Shaping a minibinder for a clostridial DUF2357 protein

The target is a DUF2357 domain-containing protein from Clostridium estertheticum, possibly just one domain of it. Its site is a largely helical surface, rich in nonpolar side chains and bordered by loops.

Target sequence: MNLEINNKKSNSYTEFYSILNYIYENLMKAINIVLSKPHHELIKDSRVCKYQSLKNTSMDTIKWLEKRPHLLENIDGRNIPTQALQVTKKVTLDTKENRFLKFMLITIIHKIDSFIRTYTSTSWKKNEDIINKLNTMKKAINNKLKTSFLKDVGSDYRNTSMSLVFNDILEGEPPISISWSYIP

Starting binder, 65 residues in three helices: MSDSYRDFLRLVRRRFSRAVRGVIIAAGLLVLFLQEFEDGDDDPRRRRRRARRWREIIRALLRRL

The predicted pose of the binder on its target:
Amino acid sequence: MNLEINNKKSNSYTEFYSILNYIYENLMKAINIVLSKPHHELIKDSRVCKYQSLKNTSMDTIKWLEKRPHLLENIDGRNIPTQALQVTKKVTLDTKENRFLKFMLITIIHKIDSFIRTYTSTSWKKNEDIINKLNTMKKAINNKLKTSFLKDVGSDYRNTSMSLVFNDILEGEPPISISWSYIP
Amino acid sequence: MSDSYRDFLRLVRRRFSRAVRGVIIAAGLLVLFLQEFEDGDDDPRRRRRRARRWREIIRALLRRL
């Protein structure tokens, strides 16, 4: 009874720190899972090559030549193209999902900075443990951005509001603001 | 749960891989949590009530991840 009552009276910042740490641990766990098996897509990679270097013919190859009949030459009684479109598929990690992930991580860093500024300007008694924890979180997230595949992911979403990014990714769903109301 | 947040969770489940959903949900919780406490409310009863509610909410959502 005494210890429990004293804890309840003595420190609402202990509850804040506990909840913050729980969210952070789950955030970092989730980030590490994503980094171990990132989302990827197959995209077409097209280049013009000599006909003799063509390994595979696709419908795109045929359509490309149909528009360019001047590339055909008669060699030994056969009409042979001099150039062809080589179409292959390659893996990209620069996907809309990963661009949104990068944007979310950058947004978290900015929100942590904003919170620290407000907290330090409006609180008479600053809790150094909270500030240190937030700075540790920011540094850890920044390190993931700099040292993972995310460094090579496009940052086009950095200039777009969160609502427009959500709408673009979710194909016409209503915009979702960064300030969510949450009640079960 | 607000309609806007519930709709967001539905969309996240439909559009993102399971691993990325975990990041998005945890990130969203962090942002909302920081906003709730940013204004420096000094009433300890309100702060404790809010913190208790957040623990329940977080447990429920993270169990579903």
């Amino acid at each position: 009874m005494n210890l429990e009552i004293n804890n309840k009276k003595s420190n609402s910042y202990t509850e804040f720190y506990s909840i913050l740490n729980y969210i952070y641990e789950n955030l970092m766990k989730a980030i590490n899972i994503v980094l171990s098996k990132p989302h990827h897509e197959l995209i077409k990679d097209s280049r013009v090559c000599k006909y003799q270097s063509l390994k595979n013919t696709s419908m795109d190859t045929i359509k490309w030549l149909e528009k360019r009949p001047h590339l055909l030459e008669n060699i030994d009684g056969r009409n042979i193209p001099t150039q062809a479109l080589q179409v292959t598929k390659k893996v990209t990690l620069d996907t809309k999902e990963n661009r949104f992930l990068k944007f979310m991580l950058i947004t978290i860093i900015h929100k942590i900075d904003s919170f620290i500024r407000t907290y330090t300007s409006t609180s008479w008694k600053k809790n150094e443990d909270i500030i240190n924890k937030l700075n540790t979180m920011k540094k850890a997230i920044n390190n993931k951005l700099k040292t993972s595949f995310l460094k090579d992911v496009g940052s086009d979403y950095r200039n777009t509001s969160m609502s427009l990014v959500f709408n673009d990714i979710l194909e016409g769903e209503p915009p979702i603001s960064i300030s969510w109301s949450y009640i079960p | 749960m607000s309609d806007s947040y519930r709709d967001f969770l539905r969309l996240v489940r439909r559009r993102f891989s399971r691993a990325v959903r975990g990041v998005i949900i945890a990130a969203g919780l962090l942002v909302l949590f920081l906003q709730e406490f940013e204004d420096g409310d000094d009433d300890p009863r309100r702060r404790r009530r809010r913190a208790r509610r957040w623990r329940e909410i977080i447990r429920a959502l993270l169990r579903r991840l």

All structures and binding outcomes here come from computation, not measurement. Every replacement is in the binder, and each mutant is built on and compared with the current lead, initially the starting design.

What does p.Val20Arg do, early in the second helix?

Prediction: It stabilizes the complex and becomes the current lead. Valine touches target Val34 and Glu97. Arginine keeps Val34, reaches His39 and Leu101, and hydrogen-bonds to the Lys37 backbone. The binder shifts, and its Ser17 loses hydrogen bonds to target Glu97. A long chain with a polar tip seems to suit this boundary between helix and loop.

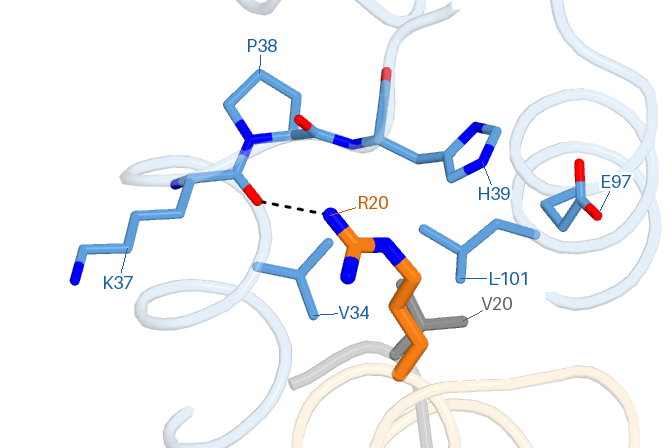
p.Val20Arg near target Val34, Lys37 and His39, with the old side chain gray, the new one orange and target residues blue. These views use one predicted model apiece and draw its polar contacts as dashes; the discussion ignores those that don't recur across predictions.

How does p.Leu11Phe fare in the first helix?

Prediction: This mutant is expected to destabilize the complex. Both side chains rest on target Met162, so the ring adds no partner, while binder Phe8 loses its own contact with that methionine. The extra bulk may disturb neighboring packing.

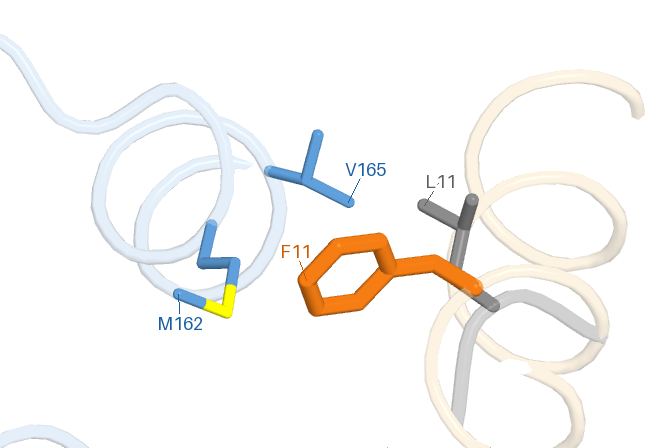
p.Leu11Phe beside target Met162 and Val165.

What about p.Ala51Pro, in the third helix?

Prediction: The modelled complex is destabilized. Alanine lies against target Glu15, whereas proline meets Trp180, and binder Arg47 loses its hydrogen bond to target Ser12. Proline lacks the backbone hydrogen a helix needs and may distort this one.

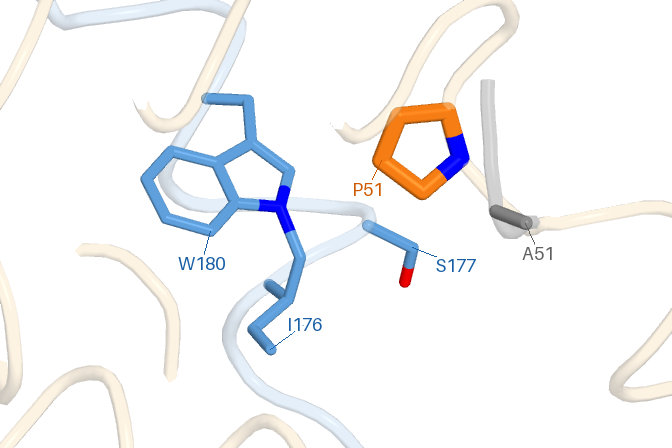
p.Ala51Pro near target Ile176 and Trp180, with the old binder overlaid on the new pose.

What follows from p.Phe33Leu/p.Phe37Met in the second helix?

Prediction: The pair stabilizes the complex, and both replacements enter the current lead. Leu33 retains target Phe16, Ile19 and Leu20 but gives up Ile23. Phe37 touched only target Phe16; Met37 adds Tyr13 and Phe115, and its backbone hydrogen-bonds to Tyr13. Flexible nonpolar chains may fit this aromatic patch better than rings, though neither replacement can be credited alone.

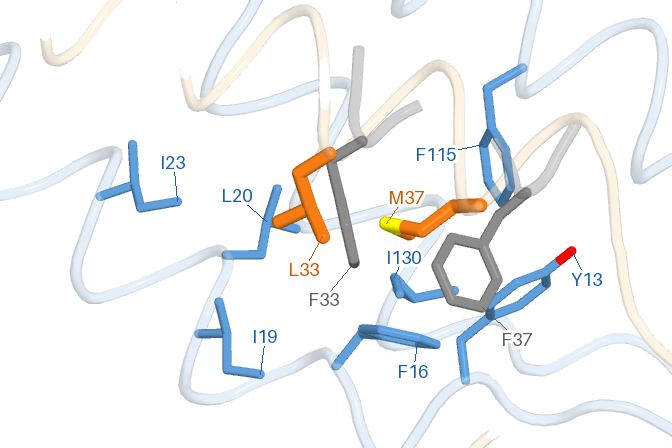
p.Phe33Leu/p.Phe37Met among target Tyr13, Phe16, Ile19, Leu20 and Phe115.

How does p.Glu38Gln/p.Arg53Glu compare?

Prediction: Computed stability stays about the same, so the current lead stands. In the second helix, Gln38 preserves glutamate's hydrogen bonds to target Ser114 and Thr118, suggesting that they need no charge. In the third, Arg53 only grazes target Trp180, and Glu53 has no lasting partner.

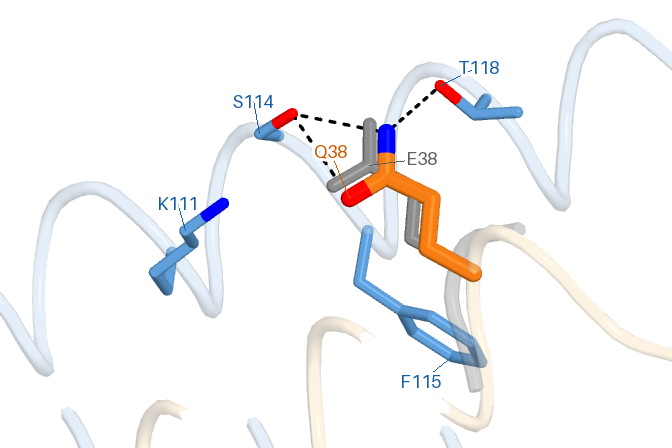
p.Glu38Gln with target Ser114, Phe115 and Thr118.

What is the effect of p.Val23Ala in the second helix?

Prediction: It leaves the complex about as stable and is not kept. Valine touches target Ala30, Ile31, Val34 and Leu101, while alanine reaches only Ala30. The contacts do not explain why losing this packing costs so little.

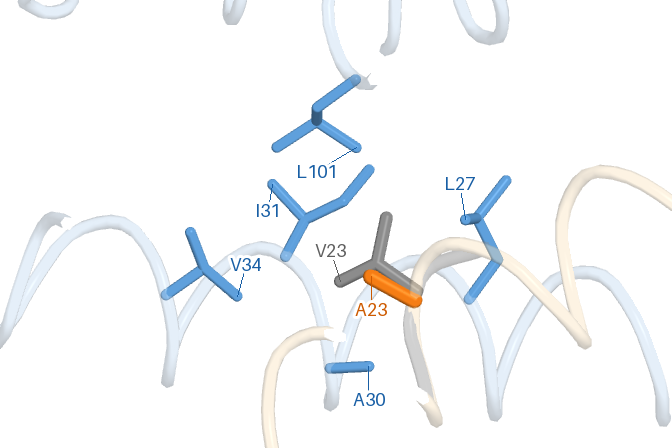
p.Val23Ala facing target Ala30, Ile31, Val34 and Leu101.

And p.Phe16Asn, in the loop after the first helix?

Prediction: No clear change in stability is expected, and phenylalanine stays. Its ring lies on target Glu97 and Phe100, whereas asparagine merely brushes Glu97. Binder Arg20 also loses its hydrogen bond to target Lys37, so that bond alone may not account for arginine's benefit.

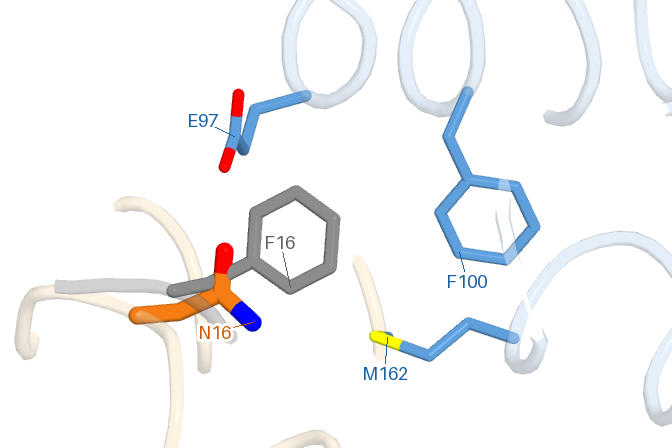
p.Phe16Asn near target Glu97, Phe100 and Met162.

What happens with p.Arg20Asn/p.Met37Arg, at opposite ends of the second helix?

Prediction: The complex is strongly destabilized in the model. Asn20 hydrogen-bonds to target Glu97 and Asn98 instead of reaching Val34, Lys37 and His39. Arg37 keeps target Phe115 but loses Tyr13 and Phe16, and the binder shifts. Shorter reach at 20 or charge among the aromatics at 37 could be responsible; this mutant cannot separate them.

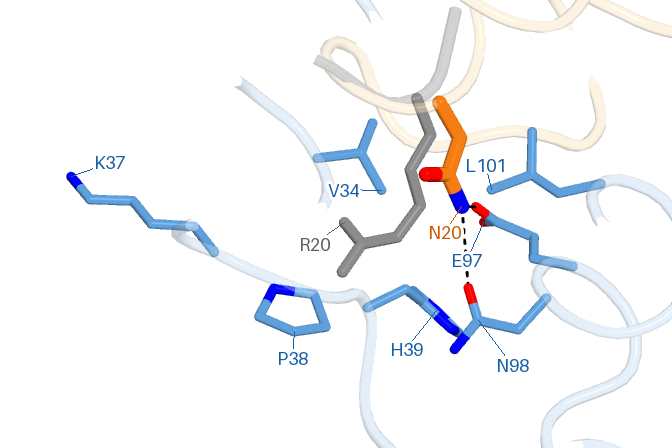
p.Arg20Asn with target Val34, Lys37, His39, Glu97 and Asn98.

What does p.Leu62Pro do, late in the third helix?

Prediction: Stability is essentially unchanged, and the replacement is dropped. Leucine covers target Tyr22, Ile23 and Asn26, while proline scarcely meets Tyr22. Binder Leu61 picks up Asn26, perhaps compensating, and a proline so near the chain's end has little helix to disrupt.

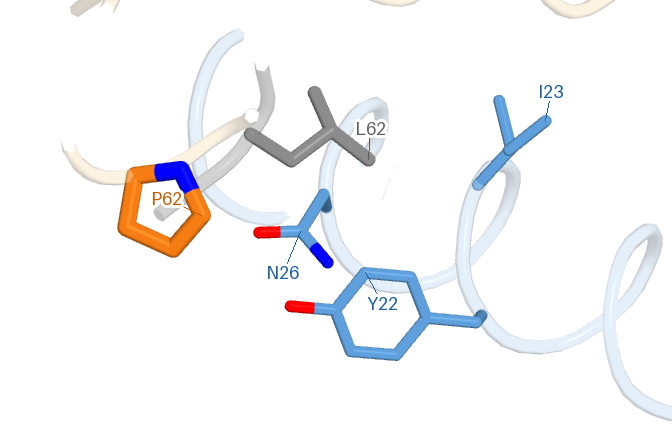
p.Leu62Pro beside target Tyr22, Ile23 and Asn26.

How does p.Ser2Val/p.Asp39Thr turn out?

Prediction: The pair neither stabilizes nor destabilizes the complex appreciably, and is not kept. Near the binder's start, serine skims target Glu173 and Ile178, and valine only Ile178. Position 39, in the second helix, has no steady partner either way, so both appear peripheral.

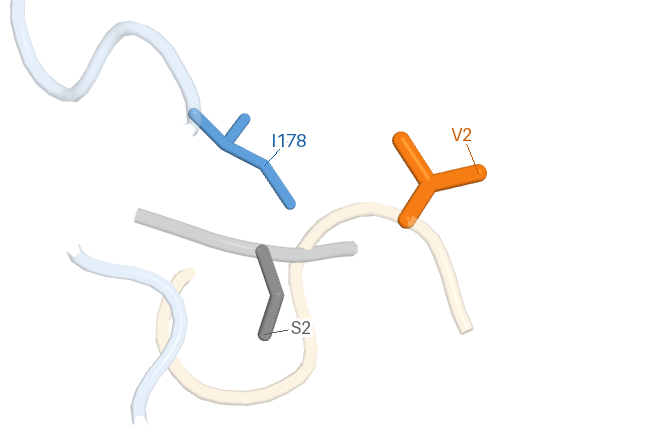
p.Ser2Val near target Ile178, with the old binder overlaid on the new pose.

What about p.Leu62Tyr?

Prediction: Tyrosine stabilizes the complex and joins the current lead. It keeps leucine's contacts with target Tyr22 and Asn26 but loses Ile23. Farther away, binder Tyr5 gains target Pro175 and a hydrogen bond to the Glu173 backbone, and binder Met1 gains Ile183. Since proline was tolerated here, the ring probably adds a benefit rather than filling an essential role, perhaps by adjusting how the binder sits.

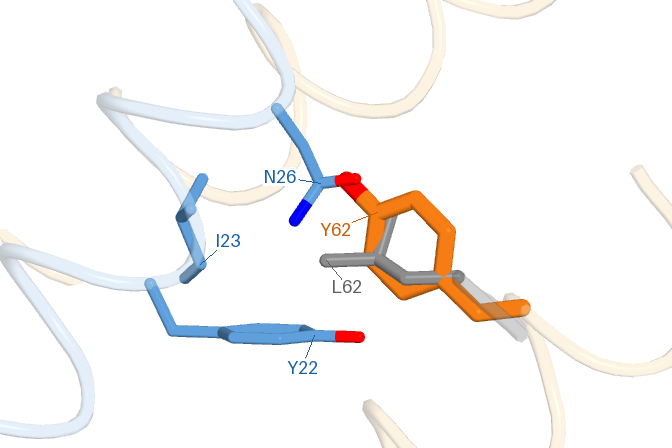
p.Leu62Tyr with target Tyr22, Ile23 and Asn26.

How does p.Leu11Glu fare?

Prediction: It is computed to destabilize the complex. Leucine now packs against target Met162 and Val165, and glutamate holds neither. A carboxylate is a poor match for these nonpolar partners. Taken with the phenylalanine result, this suggests a preference for a medium-sized aliphatic chain.

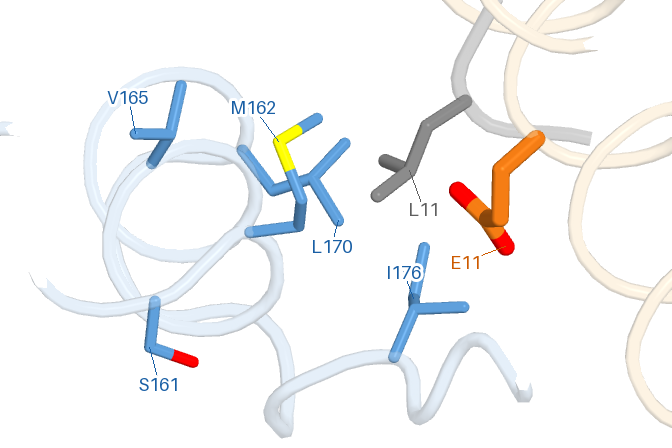
p.Leu11Glu near target Met162 and Val165.

What comes of p.Leu34Phe in the second helix?

Prediction: A large destabilization of the complex is expected. Leucine contacts target Lys111 and Ile112, and phenylalanine adds Leu20, Phe115 and Leu134. However, binder Met1 loses target Ile183, and binder Tyr5 loses Pro175 and its bond to Glu173. The ring may wedge between target helices at the expense of the wider fit.

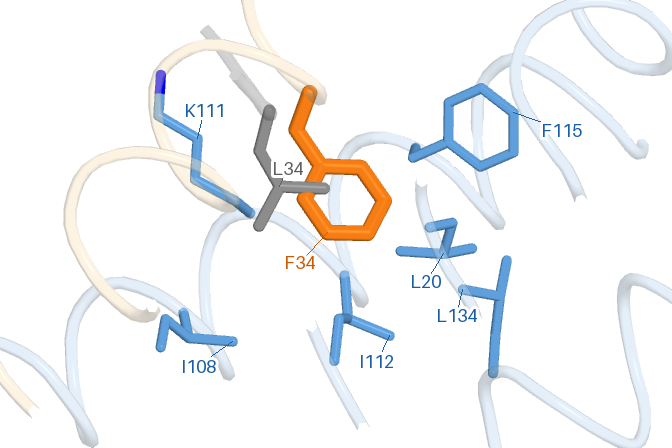
p.Leu34Phe among target Leu20, Lys111, Ile112, Phe115 and Leu134.

What does p.Met1Gln/p.Ala27Pro do?

Prediction: Together they destabilize the modelled complex. The terminal methionine lies on target Ile178, Trp180 and Ile183, while glutamine finds no stable contact. Pro27 keeps target Met104 but exchanges Ile108 for Leu27, and the binder shifts. Lost nonpolar packing, a strained second helix, or both could be the cause.

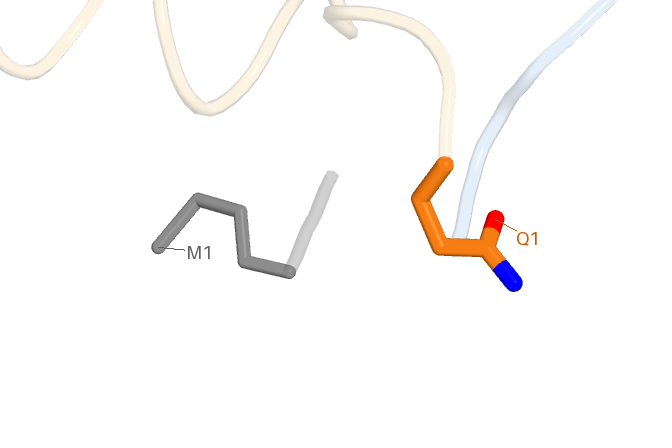
p.Met1Gln with the old binder overlaid on the new pose and no target residue close enough to draw.

How does p.Arg53Lys compare?

Prediction: The complex is about equally stable, and arginine stays. In the current lead, Arg53 touches target Ile176 and hydrogen-bonds to the backbones of Ile176 and Ile178. Lysine keeps only the packing, suggesting that those bonds contribute little.

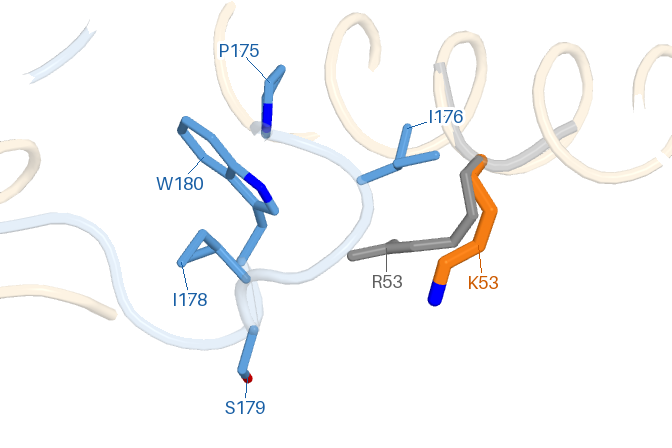
p.Arg53Lys beside target Ile176 and Ile178.

And p.Arg55Met, also in the third helix?

Prediction: Methionine is expected to destabilize the complex. It retains arginine's contact with target Ile19 and adds Ser18, so local packing does not explain the outcome. The distant contacts of binder Tyr5 with target Glu173 and Pro175 disappear, for no evident reason.

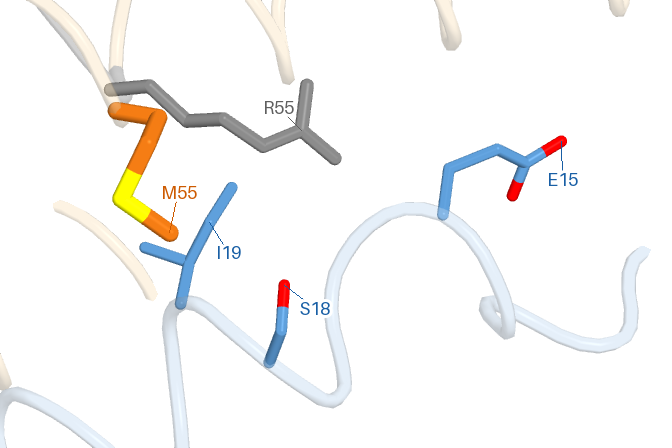
p.Arg55Met near target Glu15, Ser18 and Ile19.

What results from p.Gly22Met/p.Leu34Phe in the second helix?

Prediction: This mutant greatly destabilizes the computed complex. Gly22 hardly reaches target Ala30, while Met22 rests on Asn26. Phe34 spreads beyond target Lys111 and Ile112 to Phe16, Leu20, Phe115 and Leu134, and the binder shifts. Because p.Leu34Phe alone causes a large predicted loss, it is the likely source, and methionine does not rescue it.

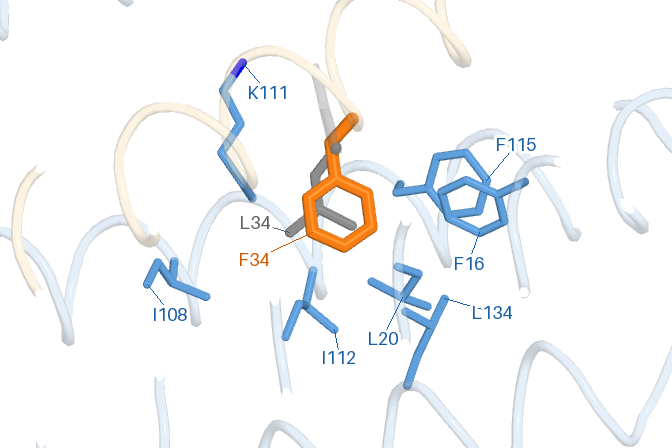
p.Leu34Phe with target Phe16, Leu20, Lys111, Ile112, Phe115 and Leu134.

What is the effect of p.Leu33Lys?

Prediction: The complex is sharply destabilized. Lysine keeps leucine's contacts with target Phe16 and Ile19 but loses Leu20, and the binder moves. Placing a charge in this nonpolar patch, with no acidic partner, is probably costly.

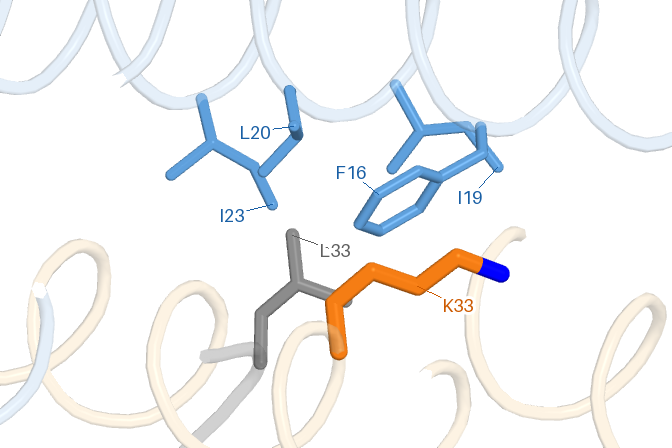
p.Leu33Lys facing target Phe16, Ile19, Leu20 and Ile23.

The best design overall carries p.Val20Arg/p.Phe33Leu/p.Phe37Met/p.Leu62Tyr. Its complex is predicted to be far more stable than the starting one, and its interface is modelled with confidence.

Final binder sequence: MSDSYRDFLRLVRRRFSRARRGVIIAAGLLVLLLQEMEDGDDDPRRRRRRARRWREIIRALYRRL

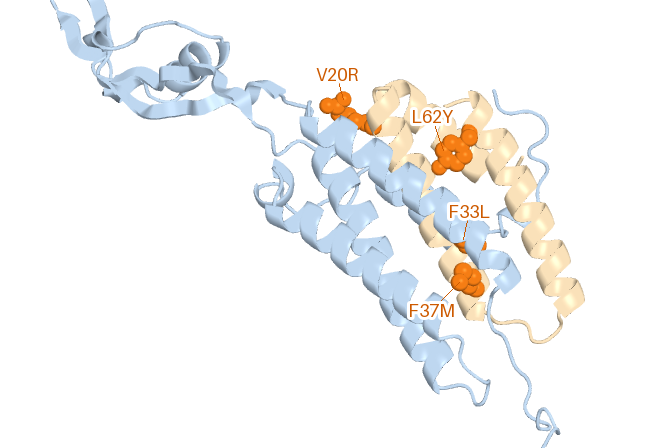
The whole final complex, with the target pale blue, the binder pale orange and side chains that differ from the start as orange spheres.

What does this target want from a binder?

The predictions favor a second helix with nonpolar, non-aromatic side chains at the heart of the interface: Leu33 against target Phe16, Ile19 and Leu20, Leu34 against Lys111 and Ile112, and Met37 among Tyr13, Phe16 and Phe115. Around these, they favor a long arginine at 20 reaching the target's Lys37 loop, leucine at 11 on target Met162 and Val165, and tyrosine at 62 beside target Tyr22 and Asn26. Arginine is preferred to methionine at 55. Binder positions 2, 16, 23, 38, 39 and 53 tolerate the replacements tried.

The predictions argue against charge at 11 or 33, phenylalanine at 11 or 34, and proline at 51. The paired changes at 20 and 37, and at 1 and 27, are also disfavored. Extra local contacts appear worthwhile only when the rest of the binder keeps its fit.